The surface that the binder covers on this target, a putative transcriptional regulator, is formed largely by helices near the end of the chain, with neighboring loops and another helix at one side. It is rich in hydrophobic side chains, interspersed with polar and positively charged ones. The binder is a 64-residue minibinder that lays two helices and their connecting loop across it.

Target sequence: MTQQETLARLVAFYQTLEASKLNQLADIYHSDICLADPVGEHRGLPVVSDYFSSLLKNLRYCRFDVSQTHHFDNNALLIWRMFYAHPSLQGGAEQTLEGSSYIQFRDDKISFQRDYYDMGAMLYEKIPVLGSVIRQLKKRLQP

Starting binder sequence: NNPNMTPAEQRAENRRDLRVLRAYARILRRLIAESRAEGDSWLLGFYQAELAEVQELIGKVRAR

Predicted starting complex, target first:
């Protein structure tokens, strides 16, 4: 399987995330995958699989619209929008996150992926009045 | 970032800042407990990272 085929499988996997698709992770990710995002680093395929499983358990649904895919050398860059609904956020209404992924390959599988997205909007949803005060305070405390 | 503040004004600002940060930390600890009970590693990780930042800010304010 080529890097281009692996990348296509990743994009297809992300377009509609379902628990029934978790068996596809071994065809996409290297066994020693490091998946990094704003919540932490997830190392190894079993840990990554558990992370996706937990996400899907706690979301009503999750899908990604991947608008750009750039493959170069042994790397790739994806630009995407995530659509999701969490029962504890906005009463379960659909939410969106803009983001990107930087990817490195080994043996034609993904061995490193870093997801970049801003969690801030989700946080202030839980603390609407206090959120603006905290944001202003953080700004004042920065050098 | 107000270097022209008097010592008394700085102490008053510190007290206000600590009250806000500590109230926020209490909220984050509640959200952490809820996310942990639900097995929600995505929200749990996010709230834990935010609490860590808040604790650093508390330390910075206390050191001023």
């Amino acid at each position: 399987m080529t890097q281009q085929e692996t990348l296509a499988r990743l994009v297809a996997f992300y377009q509609t995330l379902e628990a029934s698709k978790l068996n596809q992770l071994a065809d996409i990710y290297h066994s020693d995958i490091c998946l990094a995002d704003p919540v932490g680093e997830h190392r190894g395929l079993p840990v990554v699989s558990d992370y996706f499983s937990s996400l899907l358990k706690n979301l009503r649904y999750c899908r990604f619209d991947v608008s750009q895919t750039h493959h170069f050398d042994n790397n790739a860059l994806l630009i995407w929008r995530m659509f999701y609904a969490h029962p504890s956020l906005q009463g379960g209404a659909e939410q969106t996150l803009e983001g990107s992924s930087y990817i490195q390959f080994r043996d034609d599988k993904i061995s490193f992926q870093r997801d970049y997205y801003d969690m801030g909007a989700m946080l202030y949803e839980k603390i609407p009045v206090l959120g603006s005060v905290i944001r202003q305070l953080k700004k004042r405390l920065q050098p | 970032n107000n270097p022209n503040m008097t010592p008394a004004e700085q102490r008053a600002e510190n007290r206000r800042d600590l009250r806000v940060l500590r109230a926020y930390a209490r909220i984050l600890r509640r959200l952490i407990a809820e996310s942990r009970a639900e097995g929600d590693s995505w929200l749990l990780g996010f709230y834990q990272a935010e609490l860590a930042e808040v604790q650093e800010l508390i330390g910075k304010v206390r050191a001023r």

All structures and binding outcomes here are computed, and none is measured. Every change is made in the binder, and each variant is compared with the reference, the best design so far.

## Variant 1: Ser41→Gly

Ser41, at the start of the binder's second helix, hydrogen-bonds to target Ser54 through both side chain and backbone. By the model's reckoning, the Ser41→Gly variant binds about as well as the reference. Glycine only grazes Ser54, which suggests that these hydrogen bonds add little, perhaps because water can replace them. The change is not kept.

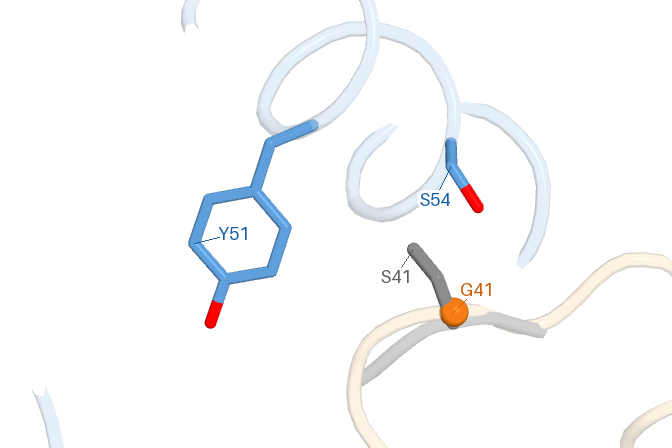
Ser41→Gly near target Tyr51 and Ser54, with the old side chain in gray, the new one in orange and target residues in blue. These views use one predicted model apiece and draw its polar contacts as dashes; the text goes by what most predictions agree on, which may be fewer bonds.

## Variant 2: Lys60→Ile

Lys60 lies near the end of the second helix and makes no lasting contact with the target. With Lys60→Ile, the predicted interaction keeps roughly the strength of the reference. Isoleucine finds no partner either, so its hydrophobic surface probably goes unused. Lys60 stays.

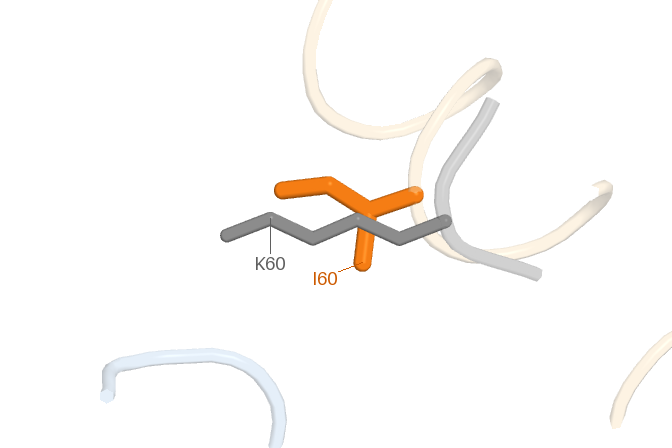
Lys60→Ile, with no target residue near enough to be drawn.

## Variant 3: Tyr24→Ile

Tyr24, in the first helix, rests against target Leu123, Ile127, Leu130 and Ile134. Compared with the reference, the binder carrying Tyr24→Ile shows a loss of predicted affinity. The model cannot place this variant with confidence, so its contacts are unknown. Isoleucine is hydrophobic but shorter, and may be unable to span the patch as the ring does. Tyr24 is retained.

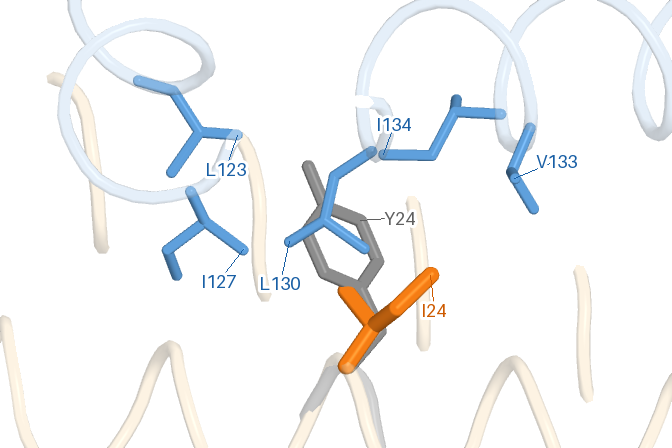
Tyr24→Ile with target Leu123, Ile127, Leu130, Val133 and Ile134.

## Variant 4: Leu43→Phe

Leu43, early in the second helix, lies against His86 in a target loop. Between Leu43→Phe and the reference, predicted binding is about a tie. Phenylalanine keeps the His86 contact and also reaches target Met122. The site seems to have room for a larger hydrophobic group without rewarding it, and leucine remains.

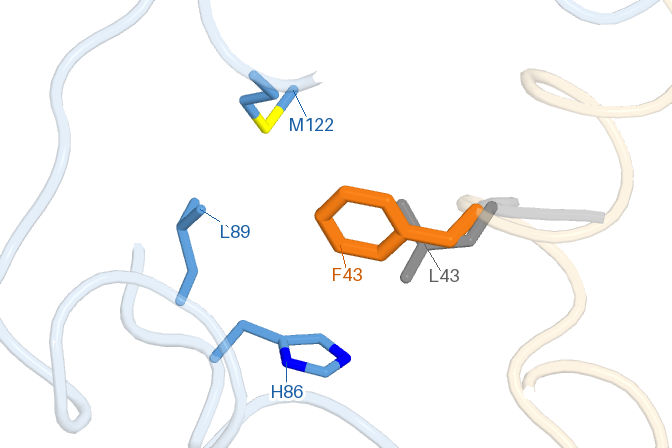
Leu43→Phe with target His86, Leu89 and Met122.

## Variant 5: Val20→Pro/Ala23→Lys/Phe46→Leu

In the first helix, Val20 touches target Val133, Ile134 and Leu137, while Ala23 has no regular partner. In the second, Phe46 meets target Met119, Met122 and Leu123. Together, the three changes leave the binder's modelled hold tighter than that of the reference.

Pro20 keeps Val133 and Leu137, Lys23 reaches target Leu130, and Leu46 keeps the methionines while exchanging Leu123 for target Val39. Binder Trp42 and Leu43 also pick up target Tyr51 and Leu89, respectively. The gain may reflect a better seating of the helices, but it cannot be assigned to any one change. This variant becomes the reference.

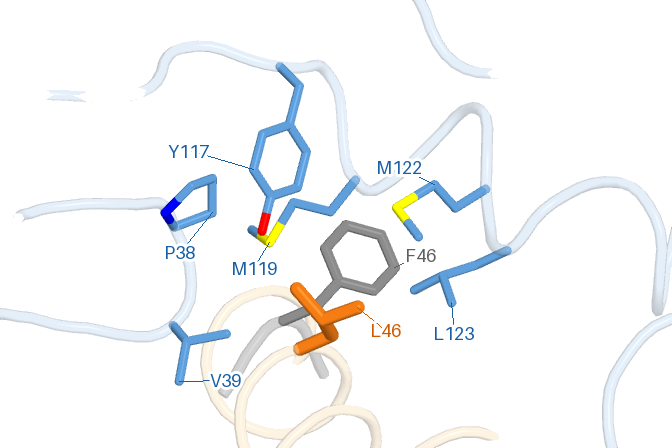
Phe46→Leu with target Pro38, Val39, Tyr117, Met119, Met122 and Leu123.

## Variant 6: Glu38→Ser/Trp42→Ile/Leu57→Trp

Glu38, at the end of the first helix, only brushes target Ser88. In the second helix, Trp42 sits among target Tyr51, Leu55, Leu59, Met82, Tyr84 and Met122, and Leu57 meets target Lys138 and Leu141. The model rates this variant a much weaker binder than the reference.

No reliable bound arrangement emerges. Shrinking residue 42 could leave a cavity, and enlarging residue 57 could cause crowding, but this variant cannot separate the effects. All three changes are discarded.

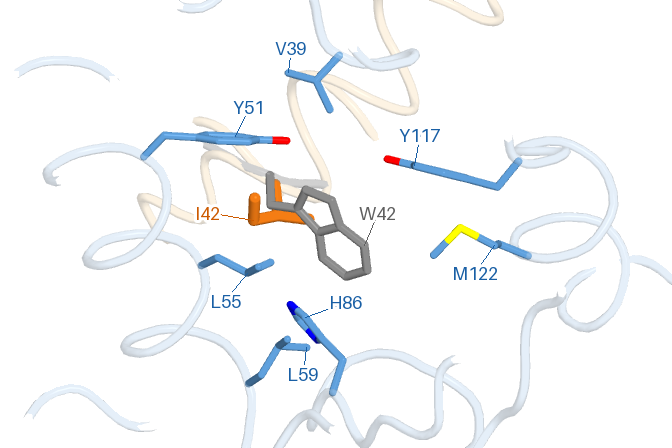
Trp42→Ile, laid onto the earlier design's pose, with target Val39, Tyr51, Leu55, Leu59, His86, Tyr117 and Met122.

## Variant 7: Leu31→Trp

Leu31, in the first helix, leans on target Lys126. The computed interaction of the Leu31→Trp variant gains greatly in strength over the reference.

Tryptophan touches both Lys126 and target Ile127, and its broad ring plausibly covers the lysine's hydrocarbon stem and the isoleucine together. Contacts shift elsewhere too: binder Ala49 meets target Val39, and Trp42 gains target Leu89 while leaving Tyr51 and Met82. Some of the benefit may therefore come from resettling the binder. This variant is the new reference.

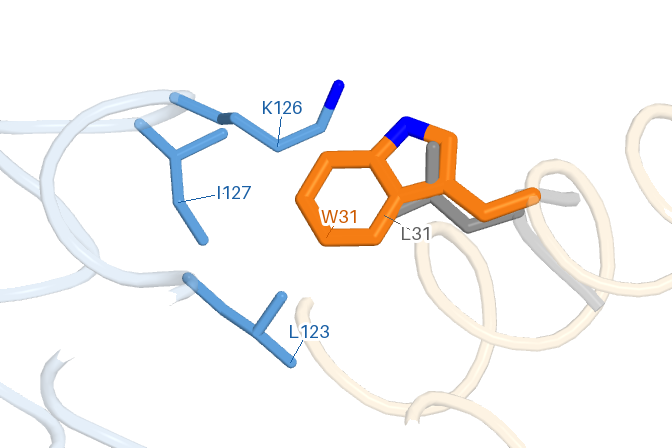
Leu31→Trp with target Leu123, Lys126 and Ile127.

## Variant 8: Trp42→Asn

Trp42 now nestles among target Leu55, Asn58, Leu59, His86, Leu89 and Met122, and its backbone hydrogen-bonds to target Ser54. Relative to the reference, the binder carrying Trp42→Asn shows a large drop in predicted affinity.

Asparagine hydrogen-bonds to Ser54, Asn58 and the backbone of Leu55, but of the earlier packing only that against Leu55 survives. The new polar bonds apparently cannot repay the loss of a large buried ring. Trp42 stays.

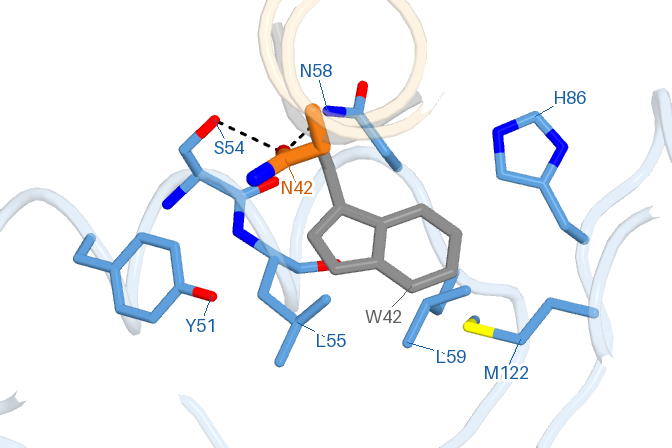
Trp42→Asn with target Tyr51, Ser54, Leu55, Asn58, Leu59, His86 and Met122.

## Variant 9: Lys23→Leu

Lys23, in the first helix, lies against target Leu130. In modelled binding, Lys23→Leu and the reference come out about even. Leucine makes the same contact, suggesting that lysine's hydrocarbon portion serves here and that its charge is unnecessary. The reference keeps Lys23.

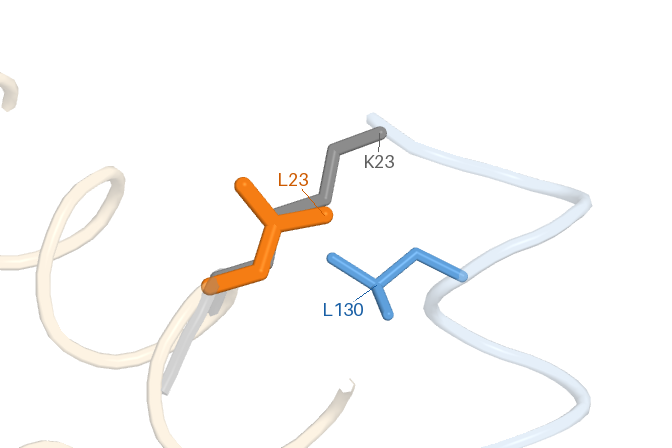
Lys23→Leu beside target Leu130.

## Variant 10: Trp42→Ile

This time Trp42→Ile is made alone, replacing the ring that reaches from target Leu55 and Leu59 to His86, Leu89 and Met122. It leaves the predicted hold far looser than that of the reference.

Isoleucine touches only target Ser54, Leu55 and Asn58. Since a smaller polar residue and a smaller hydrophobic one both fare poorly, the pocket probably needs tryptophan's size and shape. This change could also be enough to explain the result of variant 6. It is not kept.

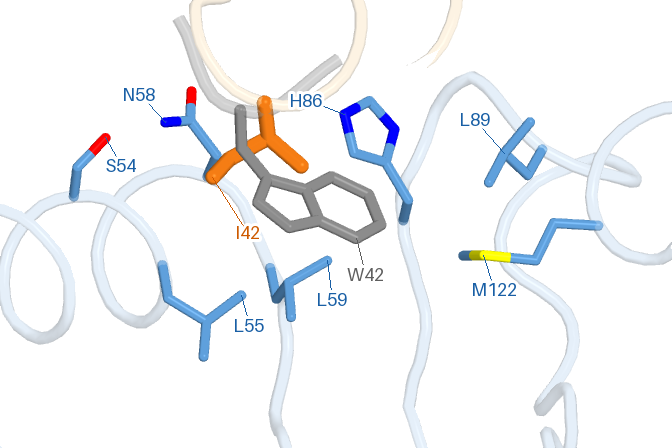
Trp42→Ile with target Ser54, Leu55, Asn58, Leu59, His86, Leu89 and Met122.

## Variant 11: Glu50→Phe

Glu50, midway along the second helix, rests on target Met119 and Leu123 and forms a salt bridge with target Lys138. As modelled, the Glu50→Phe variant is a far weaker binder than the reference.

Its position on the target is uncertain. Glutamate suits this spot because its stem can lie on hydrophobic neighbors while its tip pairs with lysine. Phenylalanine cannot make that pair and may also be too bulky. Glu50 is retained.

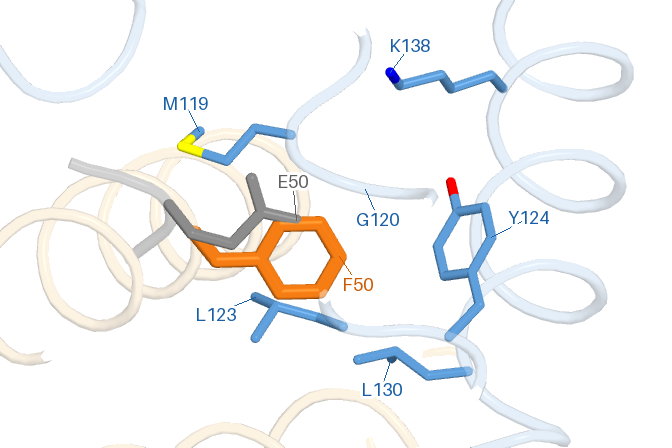
Glu50→Phe with target Met119, Gly120, Leu123, Tyr124, Leu130 and Lys138.

## Variant 12: Leu28→His/Asp40→Glu/Leu43→Asn

Leu28, in the first helix, makes only glancing contact with target Leu123. Asp40, in the connecting loop, touches target Asn58 and hydrogen-bonds to target His86, while Leu43 lies on His86 and target Leu89. The predicted interaction of this variant loses much of its strength against the reference.

The model finds no dependable pose. Two leucines become polar and a hydrogen-bonding side chain grows longer, and any of these changes might contribute. None is carried forward.

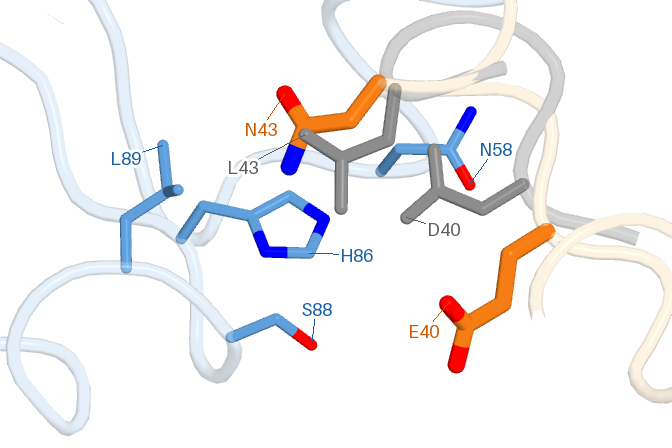
Asp40→Glu/Leu43→Asn, laid onto the earlier design's pose, with target Asn58, His86, Ser88 and Leu89.

## Variant 13: Leu28→Lys

Here Leu28, at the fringe of target Leu123, is changed alone. Against the reference, the binder carrying Leu28→Lys shows a steep loss of computed affinity.

Lysine merely skims target Ile127, but other contacts move. Binder Pro20, Tyr47 and Ala49 lose target Leu137, Leu123 and Val39, respectively, while binder Tyr24 gains packing and a hydrogen bond with target Tyr124. Such scattered effects suggest that Leu28 helps position the binder's helices. It stays.

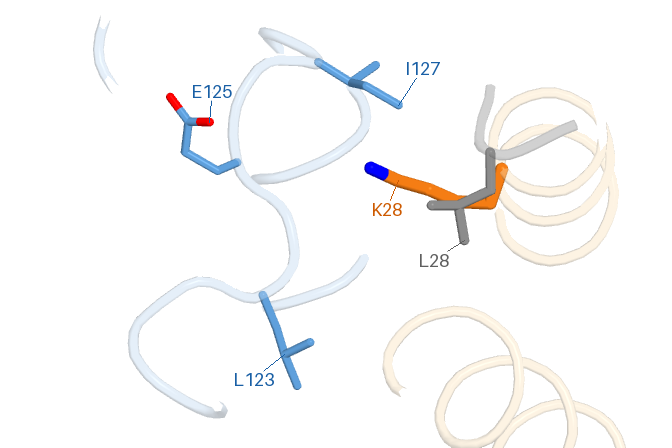
Leu28→Lys with target Leu123, Glu125 and Ile127.

## Variant 14: Leu28→Ser

The same leucine, lightly touching target Leu123, now becomes a small, uncharged residue. In predicted binding, the reference has the advantage over Leu28→Ser.

Serine makes no persistent target contact, and binder Ala49 again loses target Val39. Both results fit a supporting role for hydrophobic bulk at position 28, with lysine's charge or length perhaps adding to the penalty. Serine is not adopted.

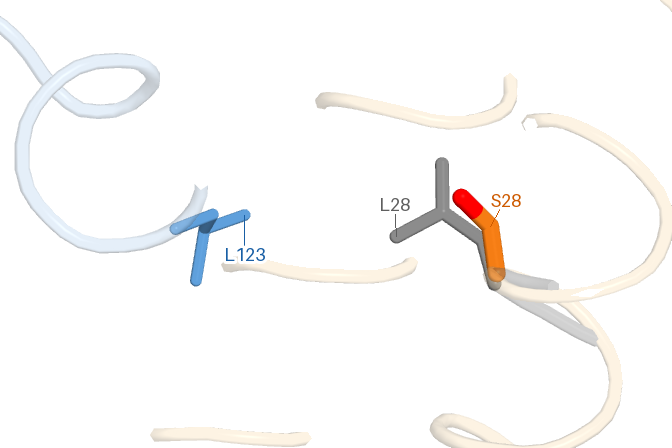
Leu28→Ser near target Leu123.

## Variant 15: Glu13→Asp

Glu13, early in the first helix, forms a salt bridge with target Arg140. Glu13→Asp leaves the modelled hold about as it is in the reference.

The shorter aspartate loses the bridge, and binder Arg16 comes near the like-charged Arg140. The bridge is probably dispensable because it lies at the edge of the interface and binder Asp17 also pairs with Arg140. The reference is unchanged.

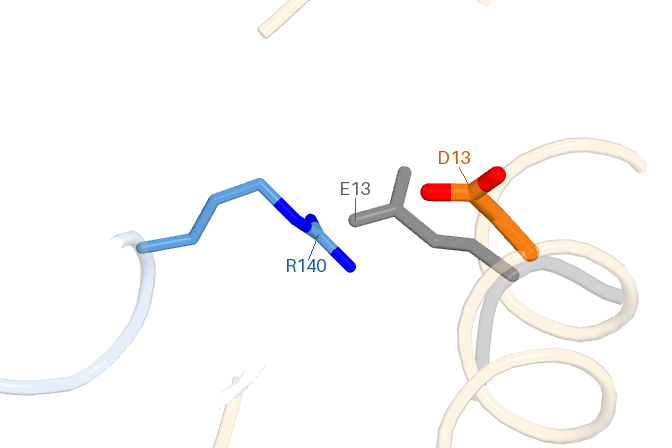
Glu13→Asp near target Arg140.

## Variant 16: Leu43→Ala

Leu43 covers His86 and Leu89 in the target's loop. By the model's estimate, the Leu43→Ala variant binds more weakly than the reference.

Alanine scarcely reaches His86 and loses Leu89. Given that phenylalanine is tolerated in the starting design, the position seems to need a hydrophobic side chain of about leucine's size or larger. Leu43 remains.

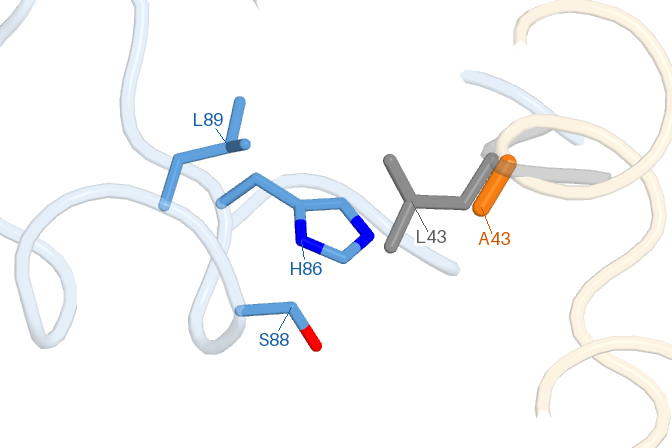
Leu43→Ala with target His86, Ser88 and Leu89.

## Variant 17: Lys23→Ala/Trp31→Leu/Ser41→Ala

Lys23 touches target Leu130, Trp31 covers target Lys126 and Ile127, and Ser41 hydrogen-bonds to target Ser54. The first two changes restore starting residues. The computed interaction loses a great deal of strength against the reference.

Ala23 hardly meets Leu130, Leu31 keeps only Lys126, and Ala41 loses the hydrogen bond. Binder Trp42 also loses target His86 and Leu89. Variant 7 points to the removal of Trp31 as a likely main cause, although the other changes may contribute. None is kept.

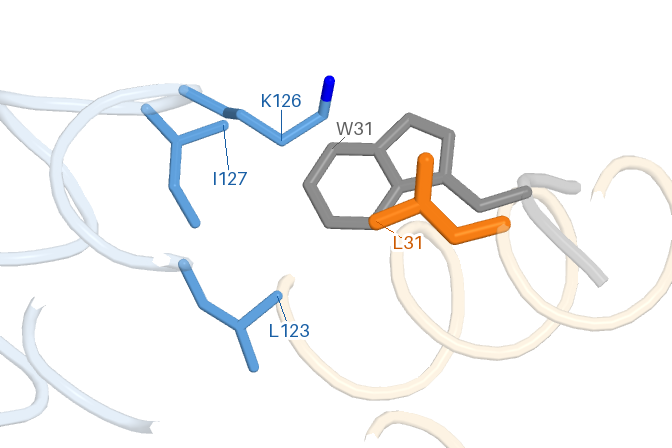
Trp31→Leu with target Leu123, Lys126 and Ile127.

## What the target wants

The best design is variant 7, which carries Val20→Pro/Ala23→Lys/Leu31→Trp/Phe46→Leu. It has a confidently modelled interface and is predicted to bind far better than the starting design.

Final binder sequence: NNPNMTPAEQRAENRRDLRPLRKYARILRRWIAESRAEGDSWLLGLYQAELAEVQELIGKVRAR

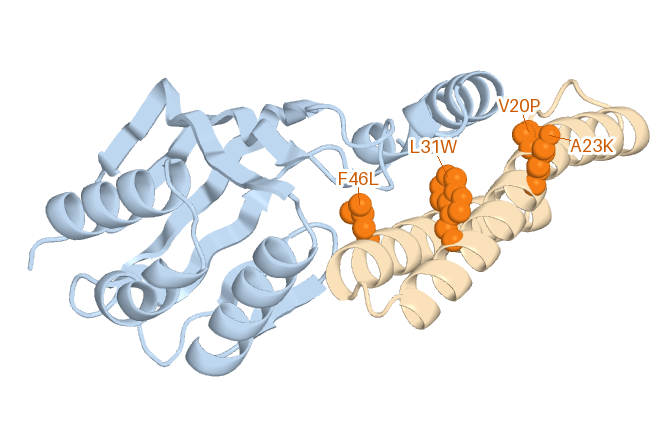
The final complex, with the target in pale blue, the binder in pale orange and side chains that differ from the start as orange spheres.

The predictions favor large aromatic side chains at three binder positions: Trp42 in the pocket around target Leu55, Leu59 and Met122, Trp31 over target Lys126 and Ile127, and Tyr24 against target Ile127 and Ile134. They also favor glutamate at position 50, paired with target Lys138, a sizeable hydrophobic residue at 43, and leucine at 28 despite its slight contact with the target. Pro20, Lys23 and Leu46 are supported only as a group, with leucine serving equally at 23.

Binder positions 13, 41 and 60 appear more forgiving, each accepting the single change tried there. The predictions argue against shrinking the aromatic anchors, trading their packing for hydrogen bonds, replacing Glu50 with a hydrophobic ring, or making position 28 polar.